# Designing a Helical Minibinder for an AbiEii/AbiGii Family Protein

The target was a nucleotidyl transferase of the AbiEii/AbiGii toxin family, from unclassified Bdellovibrionales. Its binding site was largely helical, with exposed aromatic and aliphatic side chains lying among charged ones.

Target sequence: MDKAKVDKILRELSQNIGGDWVLLGGTLVQLQYNGERATEDIDLAFIKHPSLSKDATQNQLFQFTLKHLGMGPEFINLSVEFFLHRFAGWEAELILLQTGPKGRIFRPSLSLFCALKAERGSELDANDVLSAIRNESATNLDYSKIKKWLPPEKQVWLEQLVQKASK

Starting sequence of the 85-residue minibinder: MSILEILQIIKPYLYIFIYFVRELLDDVREEKKKAKKNGDDDDEVEEKEAIIKILKEIIKVLSILAYFVFQLIFKLEEIEEEISQ

Structure prediction before any mutation:
Amino acid sequence: MDKAKVDKILRELSQNIGGDWVLLGGTLVQLQYNGERATEDIDLAFIKHPSLSKDATQNQLFQFTLKHLGMGPEFINLSVEFFLHRFAGWEAELILLQTGPKGRIFRPSLSLFCALKAERGSELDANDVLSAIRNESATNLDYSKIKKWLPPEKQVWLEQLVQKASK
Amino acid sequence: MSILEILQIIKPYLYIFIYFVRELLDDVREEKKKAKKNGDDDDEVEEKEAIIKILKEIIKVLSILAYFVFQLIFKLEEIEEEISQ
């Protein structure tokens, strides 16, 4: 799935599904950080809806996926929400990505994105962080928040990637 | 324990499990990419492709289950709201 198709699907989402959502995962890396890895699904986390419950809004997303996109329920992955809510103050780290008639799609700040990747800290996560830092700049990292969110060994992991990105 | 309570307990564990299977899928995709780049033999690349196919099917089944769980929760909450009217 290429960048243009991801962008089109996100526009259709914000046109047809209400509420506020956060884009994460491989589609975010491809869209914002010029990542080369292929993506076959979209990672979204629910934030809020002005009038519908979380469950009702997520059900509308499933119906949109099945009926409008013609894709299976595996196409839009909601599991990342659990890990997002673990970072205190995460709501303030959201940056508006796309506005439609019904909904809004956000992305994480560089700090929140790197913290999410550092939780697992795999080689794939390291490559995603390098791509993000090289495209957005290490000066956008809020080290006071990273210090609060991550244990020391994960802070070292991130610092090594910041140094690597400067080469 | 009510059916709704059971479903609300299952929901977060189902999402955590889907997350870990997707992370494993991404790791195996990178291993396959490295094996091809390093010129590793065709048997190793084929083995990783087979694992990728299995993980995709597991994710599909789990995602269908998650969809069903959401449908049940939504319907049960709707029924409870109507009764309280």
């Amino acid at each position: 799935m290429d960048k243009a198709k991801v962008d089109k699907i996100l526009r259709e989402l914000s046109q047809n599904i209400g509420g506020d959502w956060v884009l994460l995962g491989g589609t975010l890396v491809q869209l914002q950080y010029n990542g080369e890895r292929a993506t076959e699904d979209i990672d979204l986390a629910f934030i809020k809806h002005p009038s519908l419950s979380k469950d009702a809004t997520q059900n509308q997303l499933f119906q949109f996926t099945l009926k409008h996109l013609g894709m299976g329920p595996e196409f839009i992955n909601l599991s990342v929400e659990f890990f997002l809510h673990r970072f205190a103050g995460w709501e303030a780290e959201l940056i508006l990505l796309q506005t439609g008639p019904k909904g809004r799609i956000f992305r994480p700040s560089l700090s929140l994105f790197c913290a999410l990747k550092a939780e697992r800290g795999s080689e794939l996560d390291a490559n995603d962080v390098l791509s993000a830092i090289r495209n957005e700049s290490a000066t956008n990292l809020d080290y006071s928040k990273i210090k609060k969110w991550l244990p020391p060994e994960k802070q070292v992991w991130l610092e090594q990637l910041v140094q690597k990105a400067s080469k | 324990m009510s059916i709704l309570e059971i479903l609300q307990i299952i929901k977060p564990y189902l999402y955590i499990f889907i997350y870990f299977v997707r992370e494993l899928l991404d790791d195996v995709r990178e291993e396959k990419k490295k094996a091809k780049k390093n010129g590793d033999d065709d048997d190793e690349v084929e083995e990783k492709e087979a694992i990728i196919k299995i993980l995709k099917e597991i994710i599909k089944v789990l995602s269908i289950l998650a969809y069903f769980v959401f449908q049940l929760i939504f319907k049960l909450e709707e029924i409870e709201e109507e009764i309280s009217q």

Binder helix 1 ran past target Phe82 and Phe83 toward target Arg120 and Leu124, near an acidic loop bearing target Glu40 and Asp41. Helix 2 crossed target Pro73, Phe62 and Asp55. All structures and outcomes here were computed predictions, not laboratory measurements.

Each design was compared with the parent sequence, meaning the best design up to that point. Residues belong to the binder unless identified as the target's.

## The aromatic patch and the charged rim

The first design, I16V, shortened Ile16, which rested against target Phe82. It was predicted to be tolerated, with no gain, and the parent sequence was kept. Val16 made no persistent contact, suggesting that the isoleucine's extra reach contributed little.

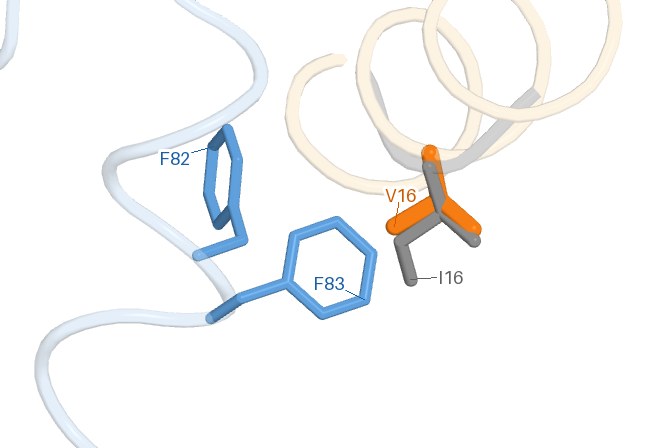
I16V is shown beside target Phe82 and Phe83, with the old side chain gray, the new one orange and target residues blue. Only one of the repeated predictions is pictured each time, with dashes for its possible hydrogen bonds; the text counts only contacts that most of the models share.

K56L replaced Lys56, a helix 2 residue that formed a salt bridge with target Glu40. The substitution was computed to be neutral and was set aside. Leu56 found no lasting partner, and Arg29 also lost its bridge to the same glutamate. Exposed ion pairs compete with water, which may explain why these were dispensable.

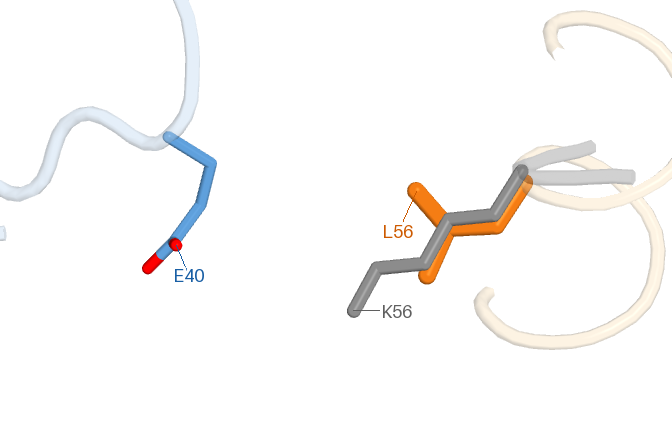
K56L is shown with target Glu40.

In Q8H+D27V, Gln8 had only grazed target Asp55, whereas Asp27 had paired with target Arg120. The prediction was essentially unchanged, so the parent sequence stood. His8 remained peripheral and Val27 disengaged. Target Arg120 also lost its bridge to Glu23 but gained one to Asp26, so a neighboring acid may have compensated.

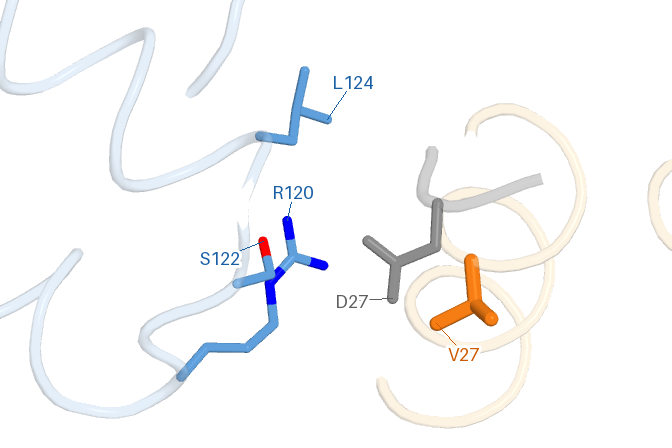
D27V appears with target Arg120, Ser122 and Leu124.

K60H+I64M altered the middle of helix 2, where Lys60 lay against target Glu74 and Ile64 against target Pro73. Computed to be neutral, the pair was not carried forward. Both new side chains kept those contacts, and His60 added a hydrogen bond to target Glu74. They apparently covered this surface about as well as the originals.

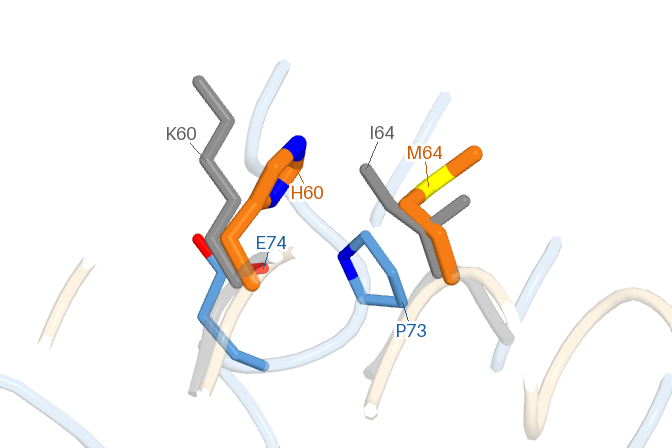
K60H+I64M is shown with target Pro73 and Glu74.

## Around target Asp55 and Phe83

F20Y+I73K changed both helices. Phe20 had no regular partner, while the nonpolar Ile73 sat against target Asp55. This design was computed to be favorable and became the parent sequence. Tyr20 met target Phe83, as did Ile16, and Lys73 formed a salt bridge with target Asp55. An amine plausibly suited that carboxylate better than a hydrocarbon did, although this comparison alone could not separate the substitutions.

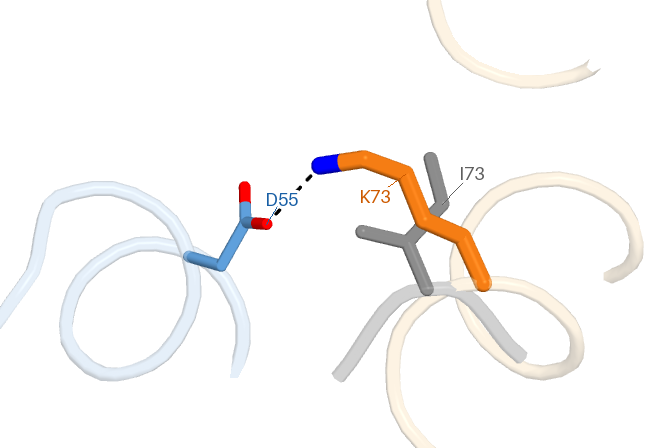
I73K is shown beside target Asp55.

Y20F then removed the hydroxyl from Tyr20, which touched target Phe83. The reversion was predicted to make little difference, and tyrosine stayed. Phe20 now reached the same target ring, so the hydroxyl seemed unnecessary. Because this design differed from the start only by I73K, it pointed to Lys73 as the source of the preceding gain.

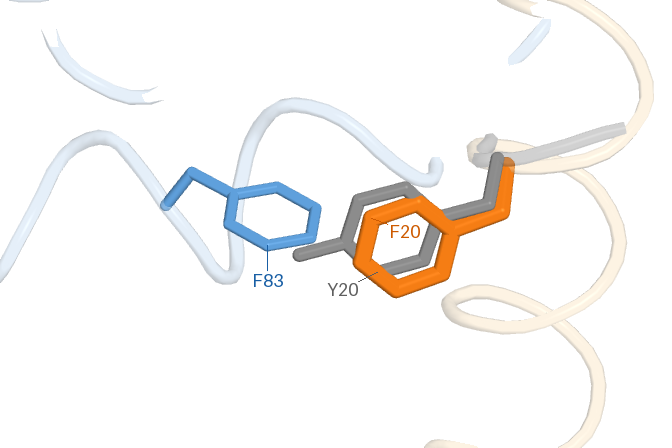
Y20F is shown beside target Phe83.

## The acidic loop and the surface around target Leu124

D26Y+K56F put rings in place of Asp26, which contacted target Leu124, and Lys56, which paired with target Glu40. The computed effect was neutral, and neither was retained. Tyr26 kept the leucine contact and hydrogen-bonded to target Thr39, Asp41 and the backbone of Glu40, while Phe56 merely brushed target Glu74. Losing the salt bridge, along with backbone hydrogen bonds to target Ser79 and Arg120, may have offset the additions.

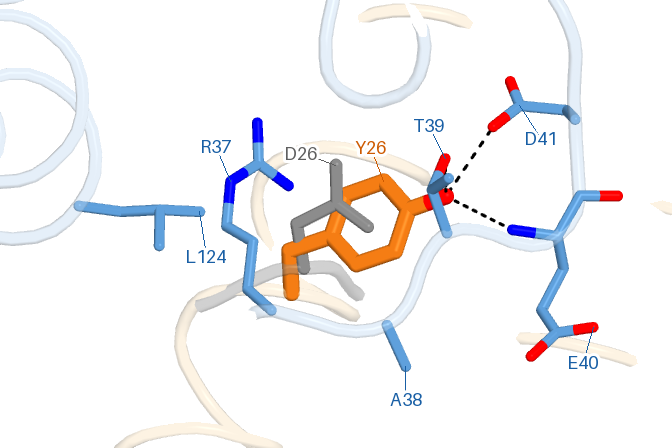
D26Y appears with target Arg37 through Asp41 and Leu124.

E30F replaced Glu30, a helix 1 acid lying against target Leu124. It was predicted to be advantageous and entered the parent sequence. Phe30 spread across target Glu123, Leu124 and Asn127, and Lys34 settled against target Glu123. The ring probably covered the leucine and neighboring side-chain carbons without the cost of partly burying a charge.

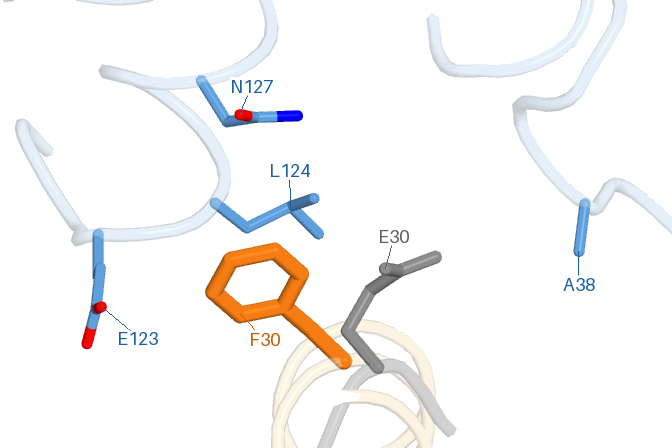
E30F appears with target Ala38, Glu123, Leu124 and Asn127.

One turn farther along, K34A truncated Lys34, which both touched target Glu123 and paired with its charge. The design was computed to be neutral, leaving the parent sequence in place. Ala34 no longer engaged the target, implying that this peripheral salt bridge added little.

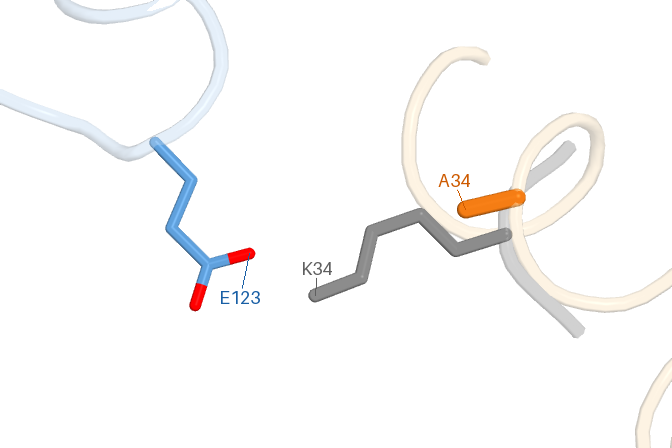
K34A is shown with target Glu123.

R29I exchanged Arg29, which lay along target Glu40 in a salt bridge, for a branched hydrocarbon. Predicted to be tolerated but no better, it was not adopted. Ile29 only skimmed target Ala38 and Glu40, while Lys56 gained packing against that glutamate and perhaps made up for the loss.

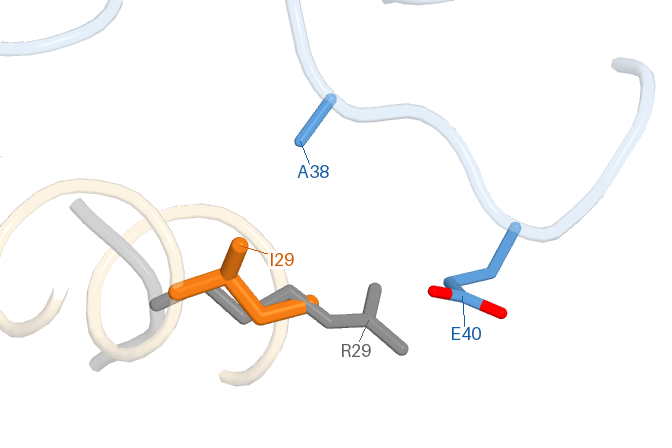
R29I is shown with target Ala38 and Glu40.

## Helix 2 beside target Ala56 and Asn59

S63P+F74I replaced Ser63, which contacted target Pro73 and Glu74, and Phe74, which covered target Asp55, Ala56 and Asn59. The combination was predicted to be tolerated, without displacing the parent sequence. Pro63 retained target Glu74 and Ile74 retained target Asn59. Proline usually strains a helix, but new contacts elsewhere may have compensated: Tyr15 reached target Phe62 and Leu78, and Tyr67 hydrogen-bonded to target Gln63.

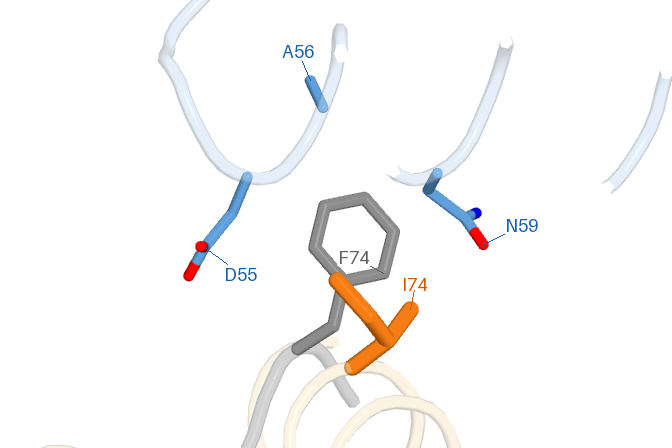
F74I appears with target Asp55, Ala56 and Asn59.

F74A put a methyl group in place of the same side chain over target Asp55, Ala56 and Asn59. This was predicted to be severely damaging, and Phe74 was kept. Ala74 held no stable contact, and Ile64 lost touch with target Pro73. Since isoleucine had been tolerated alongside S63P, the position probably needed nonpolar bulk, though not necessarily a ring.

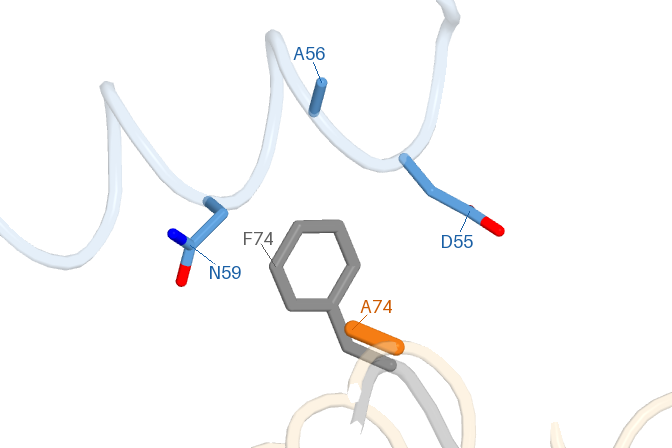
F74A appears with target Asp55, Ala56 and Asn59.

## Helix 1 beside the target's arginines

D26E lengthened Asp26, by then in only glancing contact with target Leu124. The outcome was computed to be neutral, so aspartate remained. Glu26 formed a salt bridge with target Arg37 but also approached target Asp41, and the attraction and repulsion may have canceled.

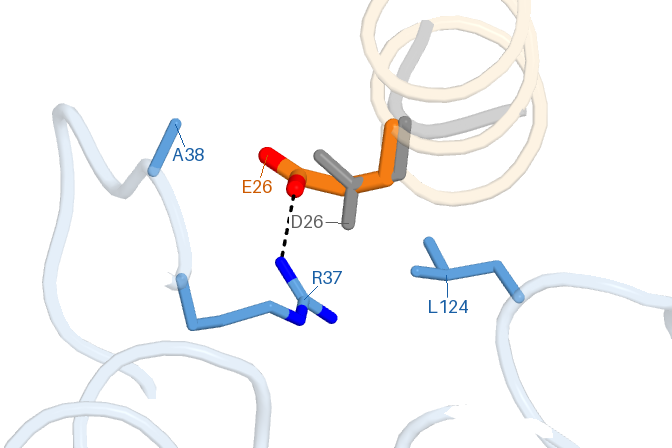
D26E is shown with target Arg37, Ala38 and Leu124.

K11Y+E23H exchanged charged residues for rings. Lys11 had paired with target Asp55 and hydrogen-bonded to target Gln58; Glu23 had bridged to target Arg120 while sitting near target Asp125. Computed to be favorable, this design became the parent sequence. Tyr11 lightly touched target Gln58, Phe62 and Leu78, and Tyr15 gained contact with that leucine. His23 lay against target Arg120 and hydrogen-bonded to it. Relief of repulsion from target Asp125 was a plausible contributor, but neither substitution was tested alone.

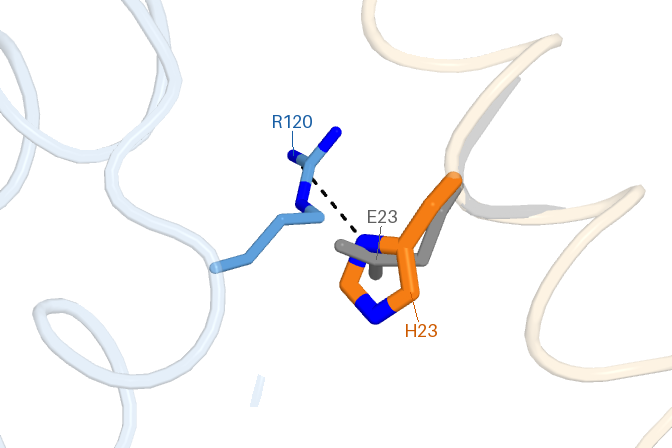
E23H is shown beside target Arg120.

H23F+K73R replaced His23, the hydrogen-bonding partner of target Arg120, and Lys73, the ionic partner of target Asp55. The predicted result was about even, and the parent sequence was unchanged. Phe23 rested on target Arg120 and Ser122, Arg73 preserved the salt bridge, and Asp26 took over from Asp27 in pairing with target Arg120. An uncharged ring at 23 and a positive charge at 73 thus seemed sufficient.

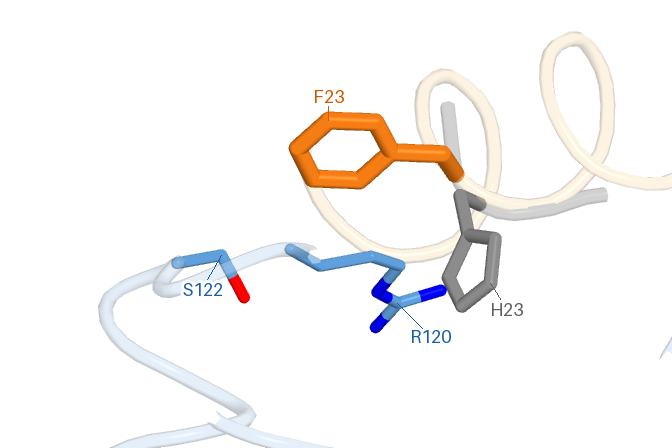
H23F is shown with target Arg120 and Ser122.

## Helix 2 beside target Phe62

F70L substituted leucine for Phe70, which sat among target Asp55, Gln58, Asn59 and Phe62. It was predicted to be advantageous and was retained. Leu70 kept these contacts except for target Asn59. Tyr67 gained a hydrogen bond to target Gln63, and Glu77 came against target Asp55 as Phe74 left it. The smaller, more flexible side chain may have let the helix seat better, although the contacts did not establish a cause.

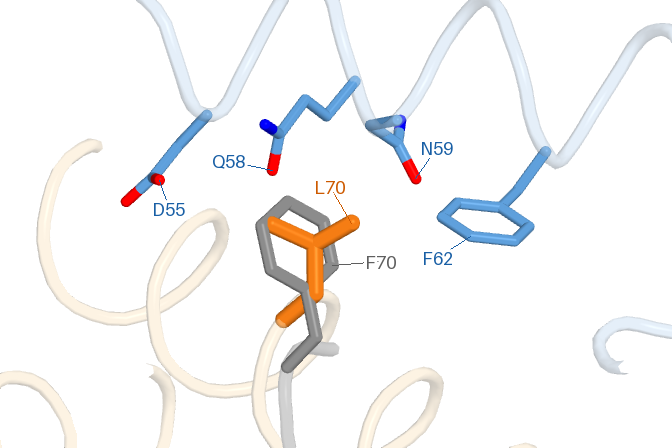
F70L appears with target Asp55, Gln58, Asn59 and Phe62.

## The whole interface

The best design overall carried K11Y+F20Y+E23H+E30F+F70L+I73K. It was computed to be far more favorable than the start, and its interface was predicted with confidence.

Final sequence: MSILEILQIIYPYLYIFIYYVRHLLDDVRFEKKKAKKNGDDDDEVEEKEAIIKILKEIIKVLSILAYFVLQLKFKLEEIEEEISQ

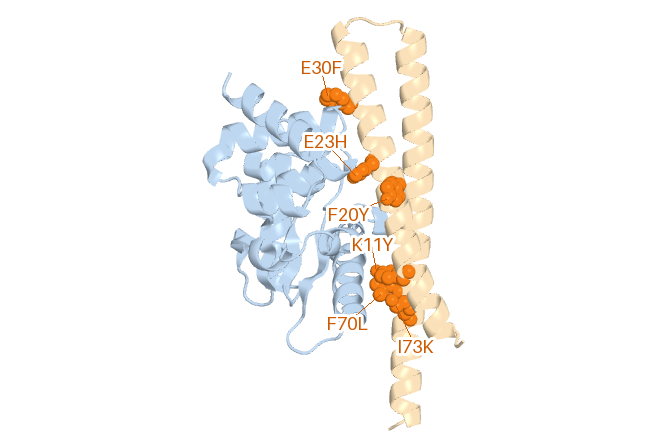
The final complex shows the target in pale blue, the binder in pale orange and the side chains that differ from the start as orange spheres.

On helix 2, the predictions favored a nonpolar ridge with a well-placed charge: leucine at 70 against target Phe62, a bulky hydrophobic residue at 74 beside target Asn59, and lysine or arginine at 73 facing target Asp55. Tyr67 extended this ridge over target Phe62, Leu66 and Pro73, although it was never varied.

On helix 1, they favored phenylalanine at 30 over target Leu124 and, as a pair, uncharged rings at 11 and 23, beside target Gln58 and Arg120 respectively. Tyr15 and Tyr19, also untested, covered the surface from target Leu78 to Phe83.

The salt bridges from positions 27, 29, 34 and 56 could each be lost in separate designs at little predicted cost, and designs with extra polar contacts at 26 or 60 brought no net gain. The predictions argued against an acid at 30, a hydrocarbon such as isoleucine at 73 and, most strongly, a side chain at 74 too small to reach the target.